The binder covers a largely hydrophobic, helical surface of an ESAT-6-like protein from Nocardia, where leucines and aromatic side chains are bordered by charged residues.

Target sequence: MHSNPDQMHATADRMSSRADEFWEDIETLRLEADALMSADWVGEAADTHAALWTEWVESARKVAVALREDAMLVHEAANRYTTTDGNNADDLTYVRFGLGDP

The starting design is a 77-residue minibinder: MTLLEKLMEEAASKTPSEVIAKLKELKATGKLSKIQIKAASRQIKRLEKAEKNGGDPIIVKYNLQFAVVLIFILENQ

Backbone model:
């Protein structure tokens, strides 16, 4: 896949949609875990369980954020590629060097 | 290594089928509360769906992770 801005935007849109979907999945799982913790409260075991869910949710949300950030970077690269009519020499140079970034 | 890190390593080594079998075993013990049975059943369905949806690696991975944490909790009440 070469520097095709339309395909870059389409890829970024898919990445963003997956990030949103994943975020909604994590929220659903968090709510289920919360409901379970409310019904399954038992001293120190309950505290350990709650900590596990909290830590897991935080870790998973960081993945969703990273996916969204990657999608934005791909959109930005595509925009620079398509908007460089008056600065077209820099577009090719930017895209080539920008491919090394996450 | 933290407990969560150990569970995440365990999840990475499991297949959906293995985890589904474990959840079904737990339901069959008769030791789960009503809400725990519902949680196990929902997770079984999520794992079965993830496999059928072409096995998207991300969806399978996080459903396995959630399931492994759930199993740990159900076994360590």
């Amino acid at each position: 896949m070469h520097s095709n801005p339309d395909q870059m935007h389409a890829t970024a849109d898919r990445m963003s949609s997956r990030a949103d979907e994943f975020w909604e999945d994590i929220e659903t799982l968090r709510l289920e875990a919360d409901a379970l913790m409310s019904a399954d409260w038992v001293g120190e075991a309950a505290d350990t369980h709650a900590a596990l869910w909290t830590e897991w949710v935080e870790s998973a949300r960081k993945v969703a954020v990273a996916l969204r950030e990657d999608a934005m970077l791909v959109h930005e690269a595509a925009n620079r590629y398509t908007t460089t009519d008056g600065n077209n020499a820099d577009d090719l140079t930017y895209v080539r060097f920008g491919l090394g970034d996450p | 290594m933290t407990l969560l890190e150990k569970l995440m390593e365990e999840a990475a080594s499991k297949t959906p089928s293995e985890v589904i079998a474990k959840l079904k075993e737990l339901k069959a013990t008769g030791k789960l509360s009503k809400i725990q049975i519902k949680a196990a059943s929902r997770q079984i369905k999520r794992l079965e769906k993830a496999e059928k949806n072409g096995g998207d690696p991300i969806i399978v991975k996080y459903n396995l992770q959630f399931a492994v944490v759930l199993i740990f909790i159900l076994e360590n009440q």

Binder helix 4 lies along target F22, L29, L52, W53 and W56. Helix 1 also covers target L52 and W56, while helix 3 reaches target L29, E32, A35 and L36. All structures and binding outcomes here are computed predictions, not measurements.

## Mutant 1: L3M, R46Y, L70H

Binder L3 rests on target L52, and binder L70 grazes target L36 and W53. Binder R46 lies against target L29 and forms a salt bridge with target E32. After these substitutions, the binder is predicted to lose affinity relative to the start. No reliable pose emerges. Losing the salt bridge or placing a polar histidine beside hydrophobic residues could each contribute.

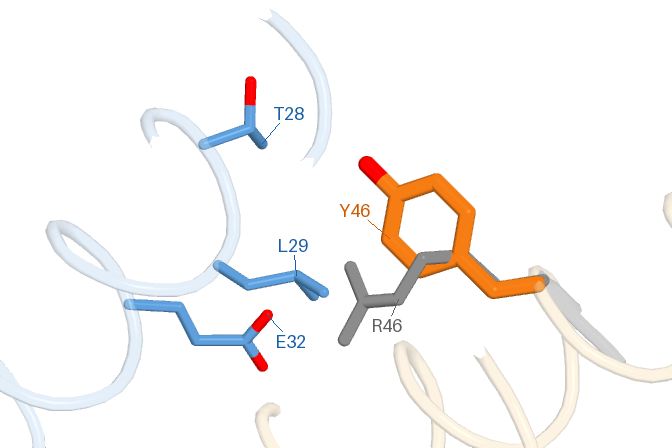
R46Y laid onto the earlier pose near target T28, L29 and E32, with the old side chain gray, the new one orange and target residues blue. Throughout, dashed lines are the polar contacts of just the one model drawn; a bond that most other predictions lack is treated as absent in the text.

## Mutant 2: L70F

Binder L70, which only brushes target L36 and W53, becomes phenylalanine. Predicted target engagement is greatly reduced relative to the start. The binder cannot be placed with confidence, perhaps because this position lacks room for a ring.

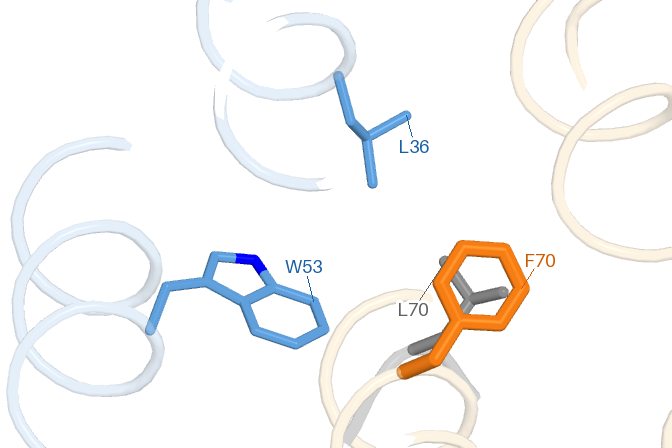
L70F beside target L36 and W53.

## Mutant 3: Q36L, Y62R

Here the substitutions replace binder Q36, in faint contact with target L36 and D40, and binder Y62, which sits against target F22, W56 and V63. Modelled binding is sharply diminished compared with the start. The pose is uncertain, but a charge in that hydrophobic patch is a plausible cause.

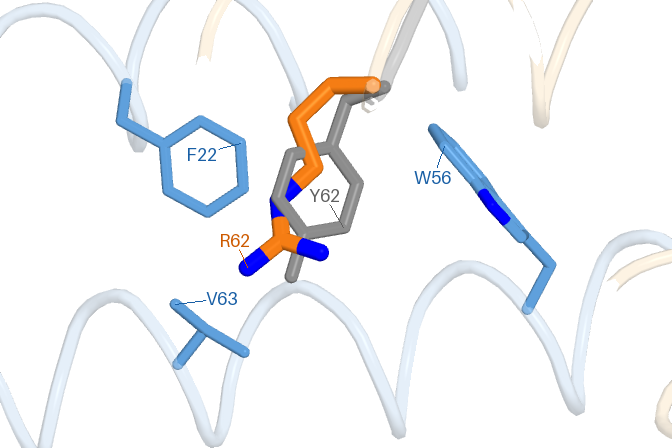
Y62R laid onto the earlier pose, with target F22, W56 and V63.

## Mutant 4: L4R

Binder L4, in helix 1, lies against target L52, E55 and W56. The L4R variant loses predicted affinity relative to the start. It adopts a different pose, with the arginine against target V63 and A66, suggesting that the original site suits a nonpolar surface better than a charge.

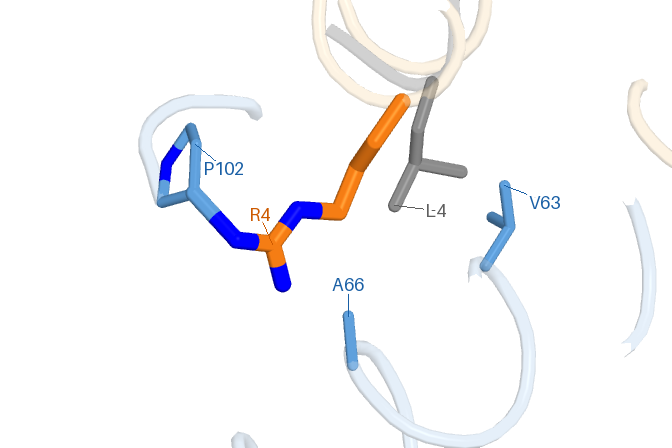
L4R with target V63, A66 and P102, the old binder laid onto the new pose.

## Mutant 5: D56R, F72I

Binder D56, in a loop, forms a salt bridge with target R18, and binder F72 covers target L52. The sequence containing both substitutions is expected to bind far more loosely than the start. It has no dependable pose. Repulsion between the arginines may be responsible, though removing the ring could also matter.

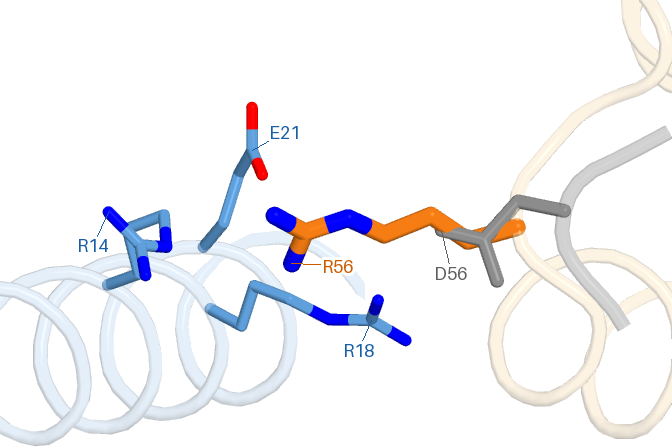
D56R laid onto the earlier pose, with target R14, R18 and E21.

## Mutant 6: V69I

Binder V69, in helix 4, contacts target L52 and W53. After V69I, the binder shows a large predicted gain in affinity over the start and becomes the best design so far. Isoleucine keeps both contacts and reaches target W56, while binder Y62 picks up target I26. The extra carbon probably fills a hydrophobic gap while preserving valine's branched shape.

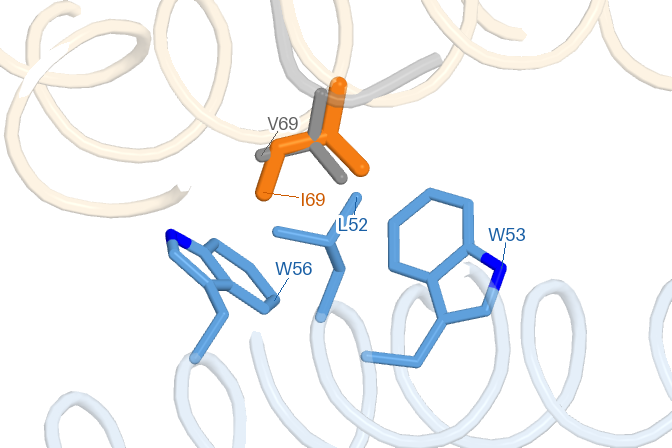
V69I among target L52, W53 and W56.

## Mutant 7: I58N, N76Q

With V69I carried forward, binder I58 leans on target F22, and binder N76 skims target A45 and H49. The two substitutions leave computed engagement much lower than in the best design so far. The pose shifts, binder N58 holds no stable contact, and binder Q76 just reaches target H49. Lost hydrophobic cover on target F22 is a likely, though unisolated, cause.

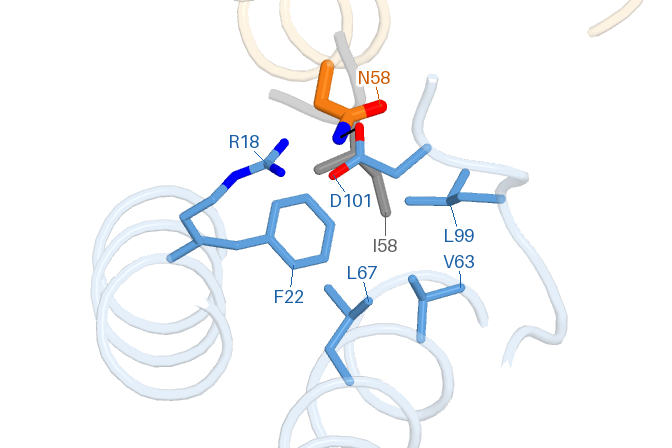
I58N with target R18, F22, V63, L67, L99 and D101.

## Mutant 8: I35V, R46N

Two helix 3 side chains are shortened here: binder I35, against target A35 and A39, and binder R46, against target L29. Predicted binding falls far below that of the best design so far. In a shifted pose, the valine retains only target A39, and the asparagine hardly reaches target L29 and E32. This helix may need longer side chains to stay seated.

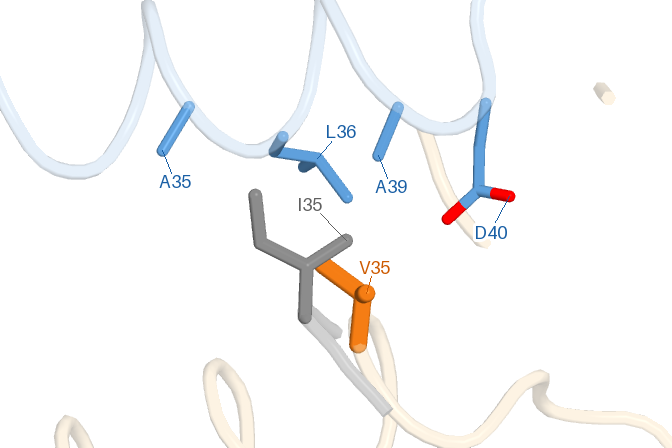
I35V near target A35, L36, A39 and D40.

## Mutant 9: Y62F, I69A, I73T

Along helix 4, binder Y62 meets target F22 and I26; binder I69 meets target L52, W53 and W56; and binder I73 meets target W41, H49 and W53. This variant loses much predicted affinity against the best design so far. No clear pose remains. Shrinking positions 69 and 73 probably strips away central packing, although the three effects cannot be separated.

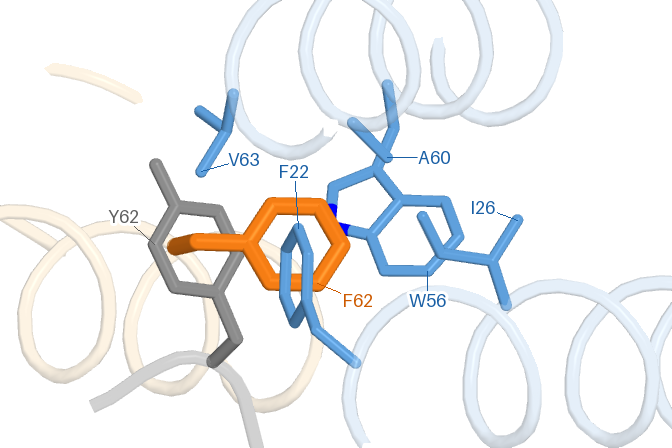
Y62F with target F22, I26, W56, A60 and V63.

## Mutant 10: L7A, R46P, Q65F

Binder L7 touches target L52, binder R46 touches target L29, and binder Q65 both packs against and hydrogen-bonds to target W56. The substituted sequence is predicted to bind much more loosely than the best design so far. In a different pose, the alanine has no lasting contact, the proline grazes target R18, and the phenylalanine grazes target V63 and L99. Proline may distort helix 3, compounding the lost packing and hydrogen bond.

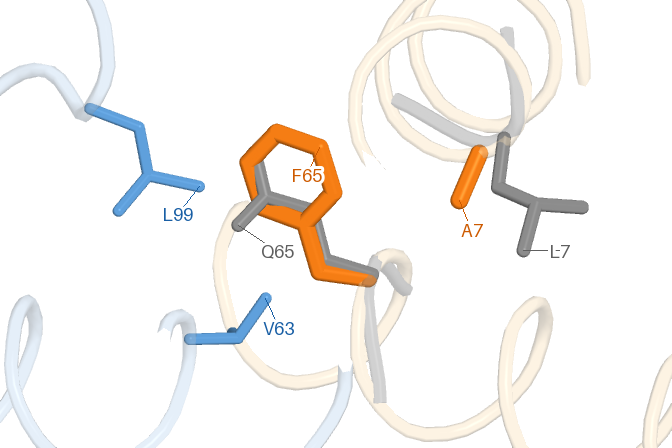
Q65F and L7A with target V63 and L99, the old binder laid onto the new pose.

## Mutant 11: Q36V, F66M, N76L

Binder F66 nestles among target L29, W53 and W56. Binder Q36 lightly touches target L36 and W41, as binder N76 does target A45 and H49. After these substitutions, predicted affinity drops steeply relative to the best design so far. The pose is unresolved. Flexible methionine may replace the ring poorly, but the other changes could share the cost.

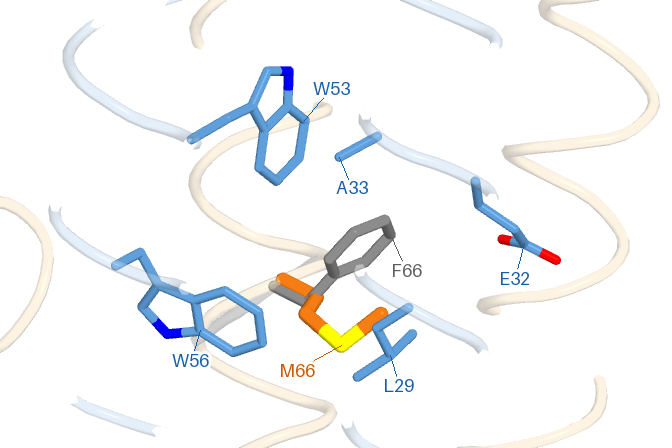
F66M laid onto the earlier pose, with target L29, E32, A33, W53 and W56.

## Mutant 12: L4W, I59Y, F66I

Binder L4 contacts target L52, E55 and W56, binder I59 has no consistent partner, and binder F66 contacts target L29, W53 and W56. With all three replaced, modelled engagement is greatly reduced relative to the best design so far. No trustworthy pose results. Suspicion again falls on losing the ring at position 66, though a bulky tryptophan might also crowd helix 1.

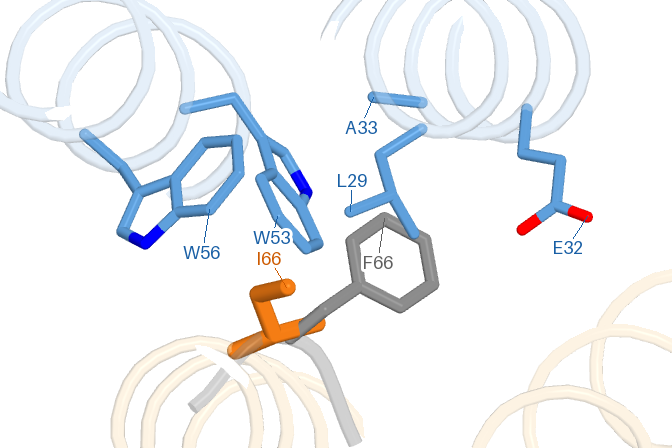
F66I beside target L29, E32, A33, W53 and W56.

## Mutant 13: Y62R

Here Y62R is examined alone, replacing a ring that rests on target F22 and I26. Predicted binding is strongly diminished compared with the best design so far. The arginine lies against target F22 and W56, and binder L3 loses target L52. The likely penalty is burial of a charge among hydrophobic side chains.

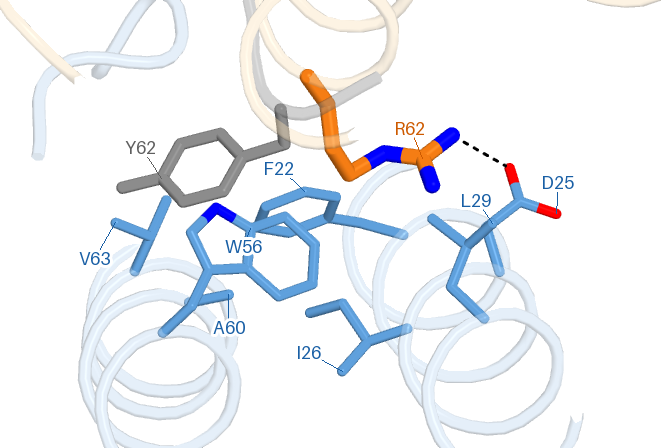
Y62R with target F22, D25, I26, L29, W56, A60 and V63.

## Mutant 14: Y62I

The same binder tyrosine, against target F22 and I26, becomes isoleucine. This variant roughly keeps the predicted affinity of the best design so far and is not carried forward. Isoleucine contacts target F22, I26, W56 and A60, while binder A39 and F66 gain target E32. Hydrophobic character apparently suffices here, even without a ring.

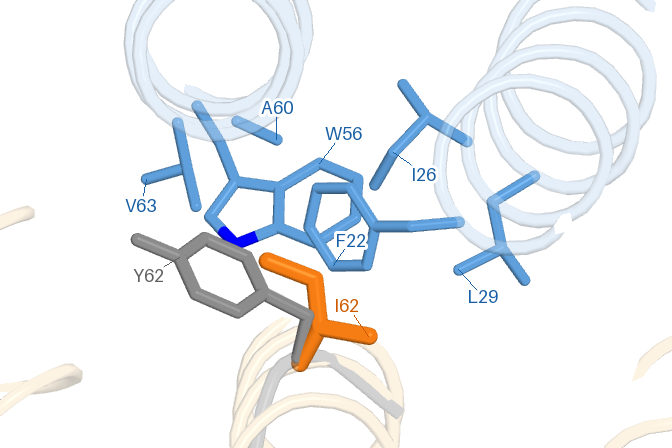
Y62I with target F22, I26, L29, W56, A60 and V63.

## Mutant 15: L3I, L4A

Binder L3 and L4 both cover target L52, and the latter also meets target E55 and W56. The sequence containing L3I and L4A is expected to bind far more loosely than the best design so far. The pose changes, leaving the isoleucine on target S59 and the alanine scarcely touching target V63. The leucine pair probably helps hold helix 1 in place.

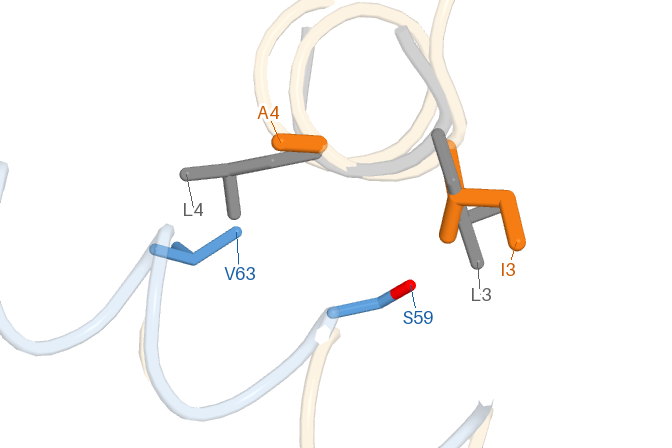
L4A and L3I with target S59 and V63, the old binder laid onto the new pose.

## Mutant 16: Q43V

Binder Q43, in helix 3, only skims target L29. After Q43V, predicted affinity is about level with the best design so far, which stays unchanged. Valine makes no persistent target contact, so this position seems to contribute little.

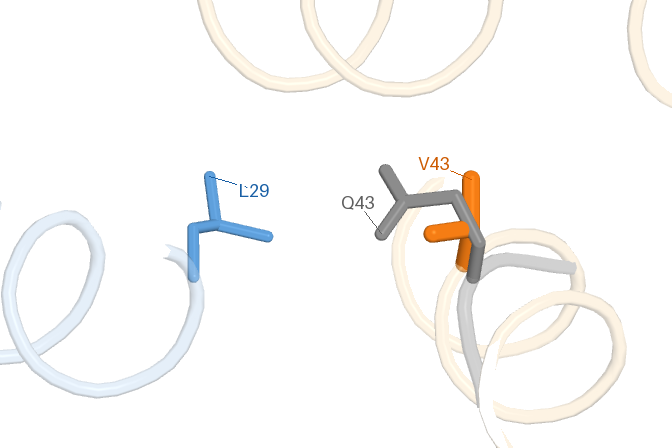
Q43V near target L29.

## Mutant 17: L4Y, Y62W, N63Y

Binder L4 lies on target L52, E55 and W56, binder Y62 lies on target F22 and I26, and binder N63 has no stable contact. Predicted engagement is improved over the best design so far, and all three substitutions are carried forward.

Binder Y4 keeps the leucine's contacts and hydrogen-bonds to target S59. Binder W62 adds target W56, S59, A60 and V63, binder Y63 reaches target L29, and binder F66 gains target A33. Broader aromatic coverage probably helps, but no single substitution can take the credit.

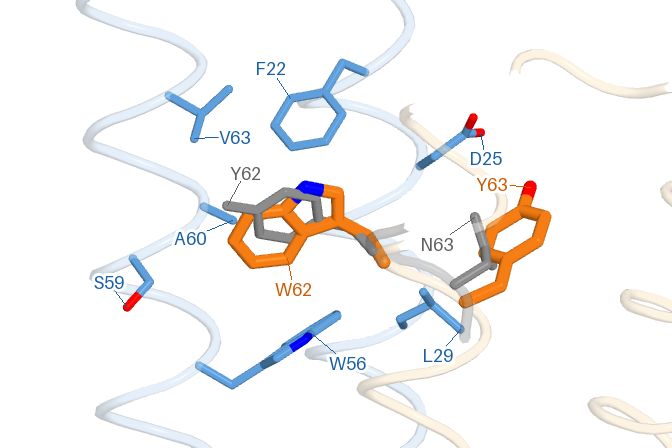
Y62W and N63Y with target F22, D25, L29, W56, S59, A60 and V63.

## Mutant 18: A39V, W62Y

Here binder A39, which lacks a steady target partner, grows to valine. Binder W62, spanning target F22, I26, W56, S59, A60 and V63, returns to tyrosine. Predicted binding is enhanced over the best design so far, and both substitutions are kept.

The valine packs against target E32 and L36. The tyrosine retains the tryptophan's partners and hydrogen-bonds to both the backbone and side chain of target S59. Together these gains appear to outweigh three losses: the hydrogen bond from binder Y4 to target S59, binder I35 against target A39, and binder F66 against target A33.

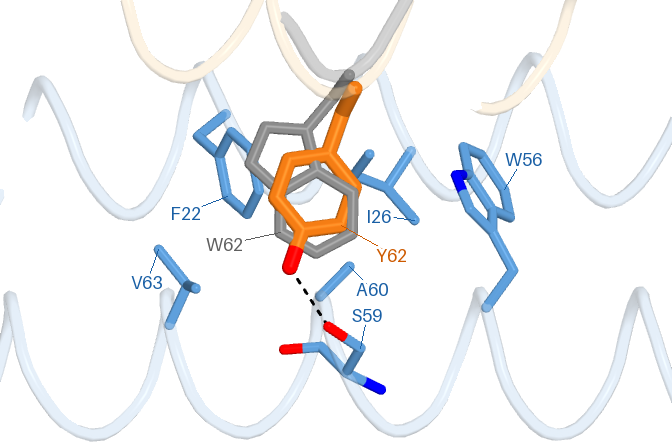
W62Y with target F22, I26, W56, S59, A60 and V63.

## What this target wants

Mutant 18 is the best design overall, carrying L4Y, A39V, N63Y and V69I. Its interface is confidently modelled, and it is predicted to bind far better than the start.

Final sequence: MTLYEKLMEEAASKTPSEVIAKLKELKATGKLSKIQIKVASRQIKRLEKAEKNGGDPIIVKYYLQFAVILIFILENQ

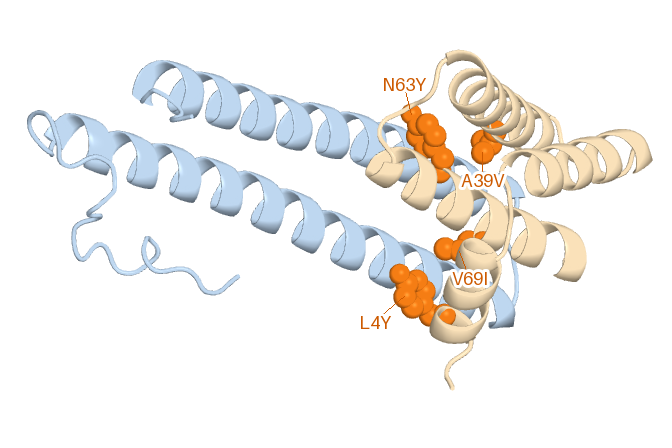
The whole final complex, with the target pale blue, the binder pale orange and side chains that differ from the start as orange spheres.

The predictions favor a continuous hydrophobic face on binder helix 4. The clearest preference is isoleucine at position 69, against target L52, W53 and W56. Position 62 suits a sizable uncharged side chain, such as tyrosine or isoleucine, against target F22 and I26. Binder I58, Y63, F66, F72 and I73 extend this face, though their support comes only from combined substitutions.

On the flanks, the favored designs have leucines at binder positions 3 and 7, leucine or tyrosine at 4, and branched hydrophobic residues at 35 and 39. At the rim, binder D56 pairs with target R18, and binder R42 and R46 with target E32. The predictions argue against arginine at binder positions 4 or 62, phenylalanine at 70 and, less directly, shortening the side chains that carry the interface.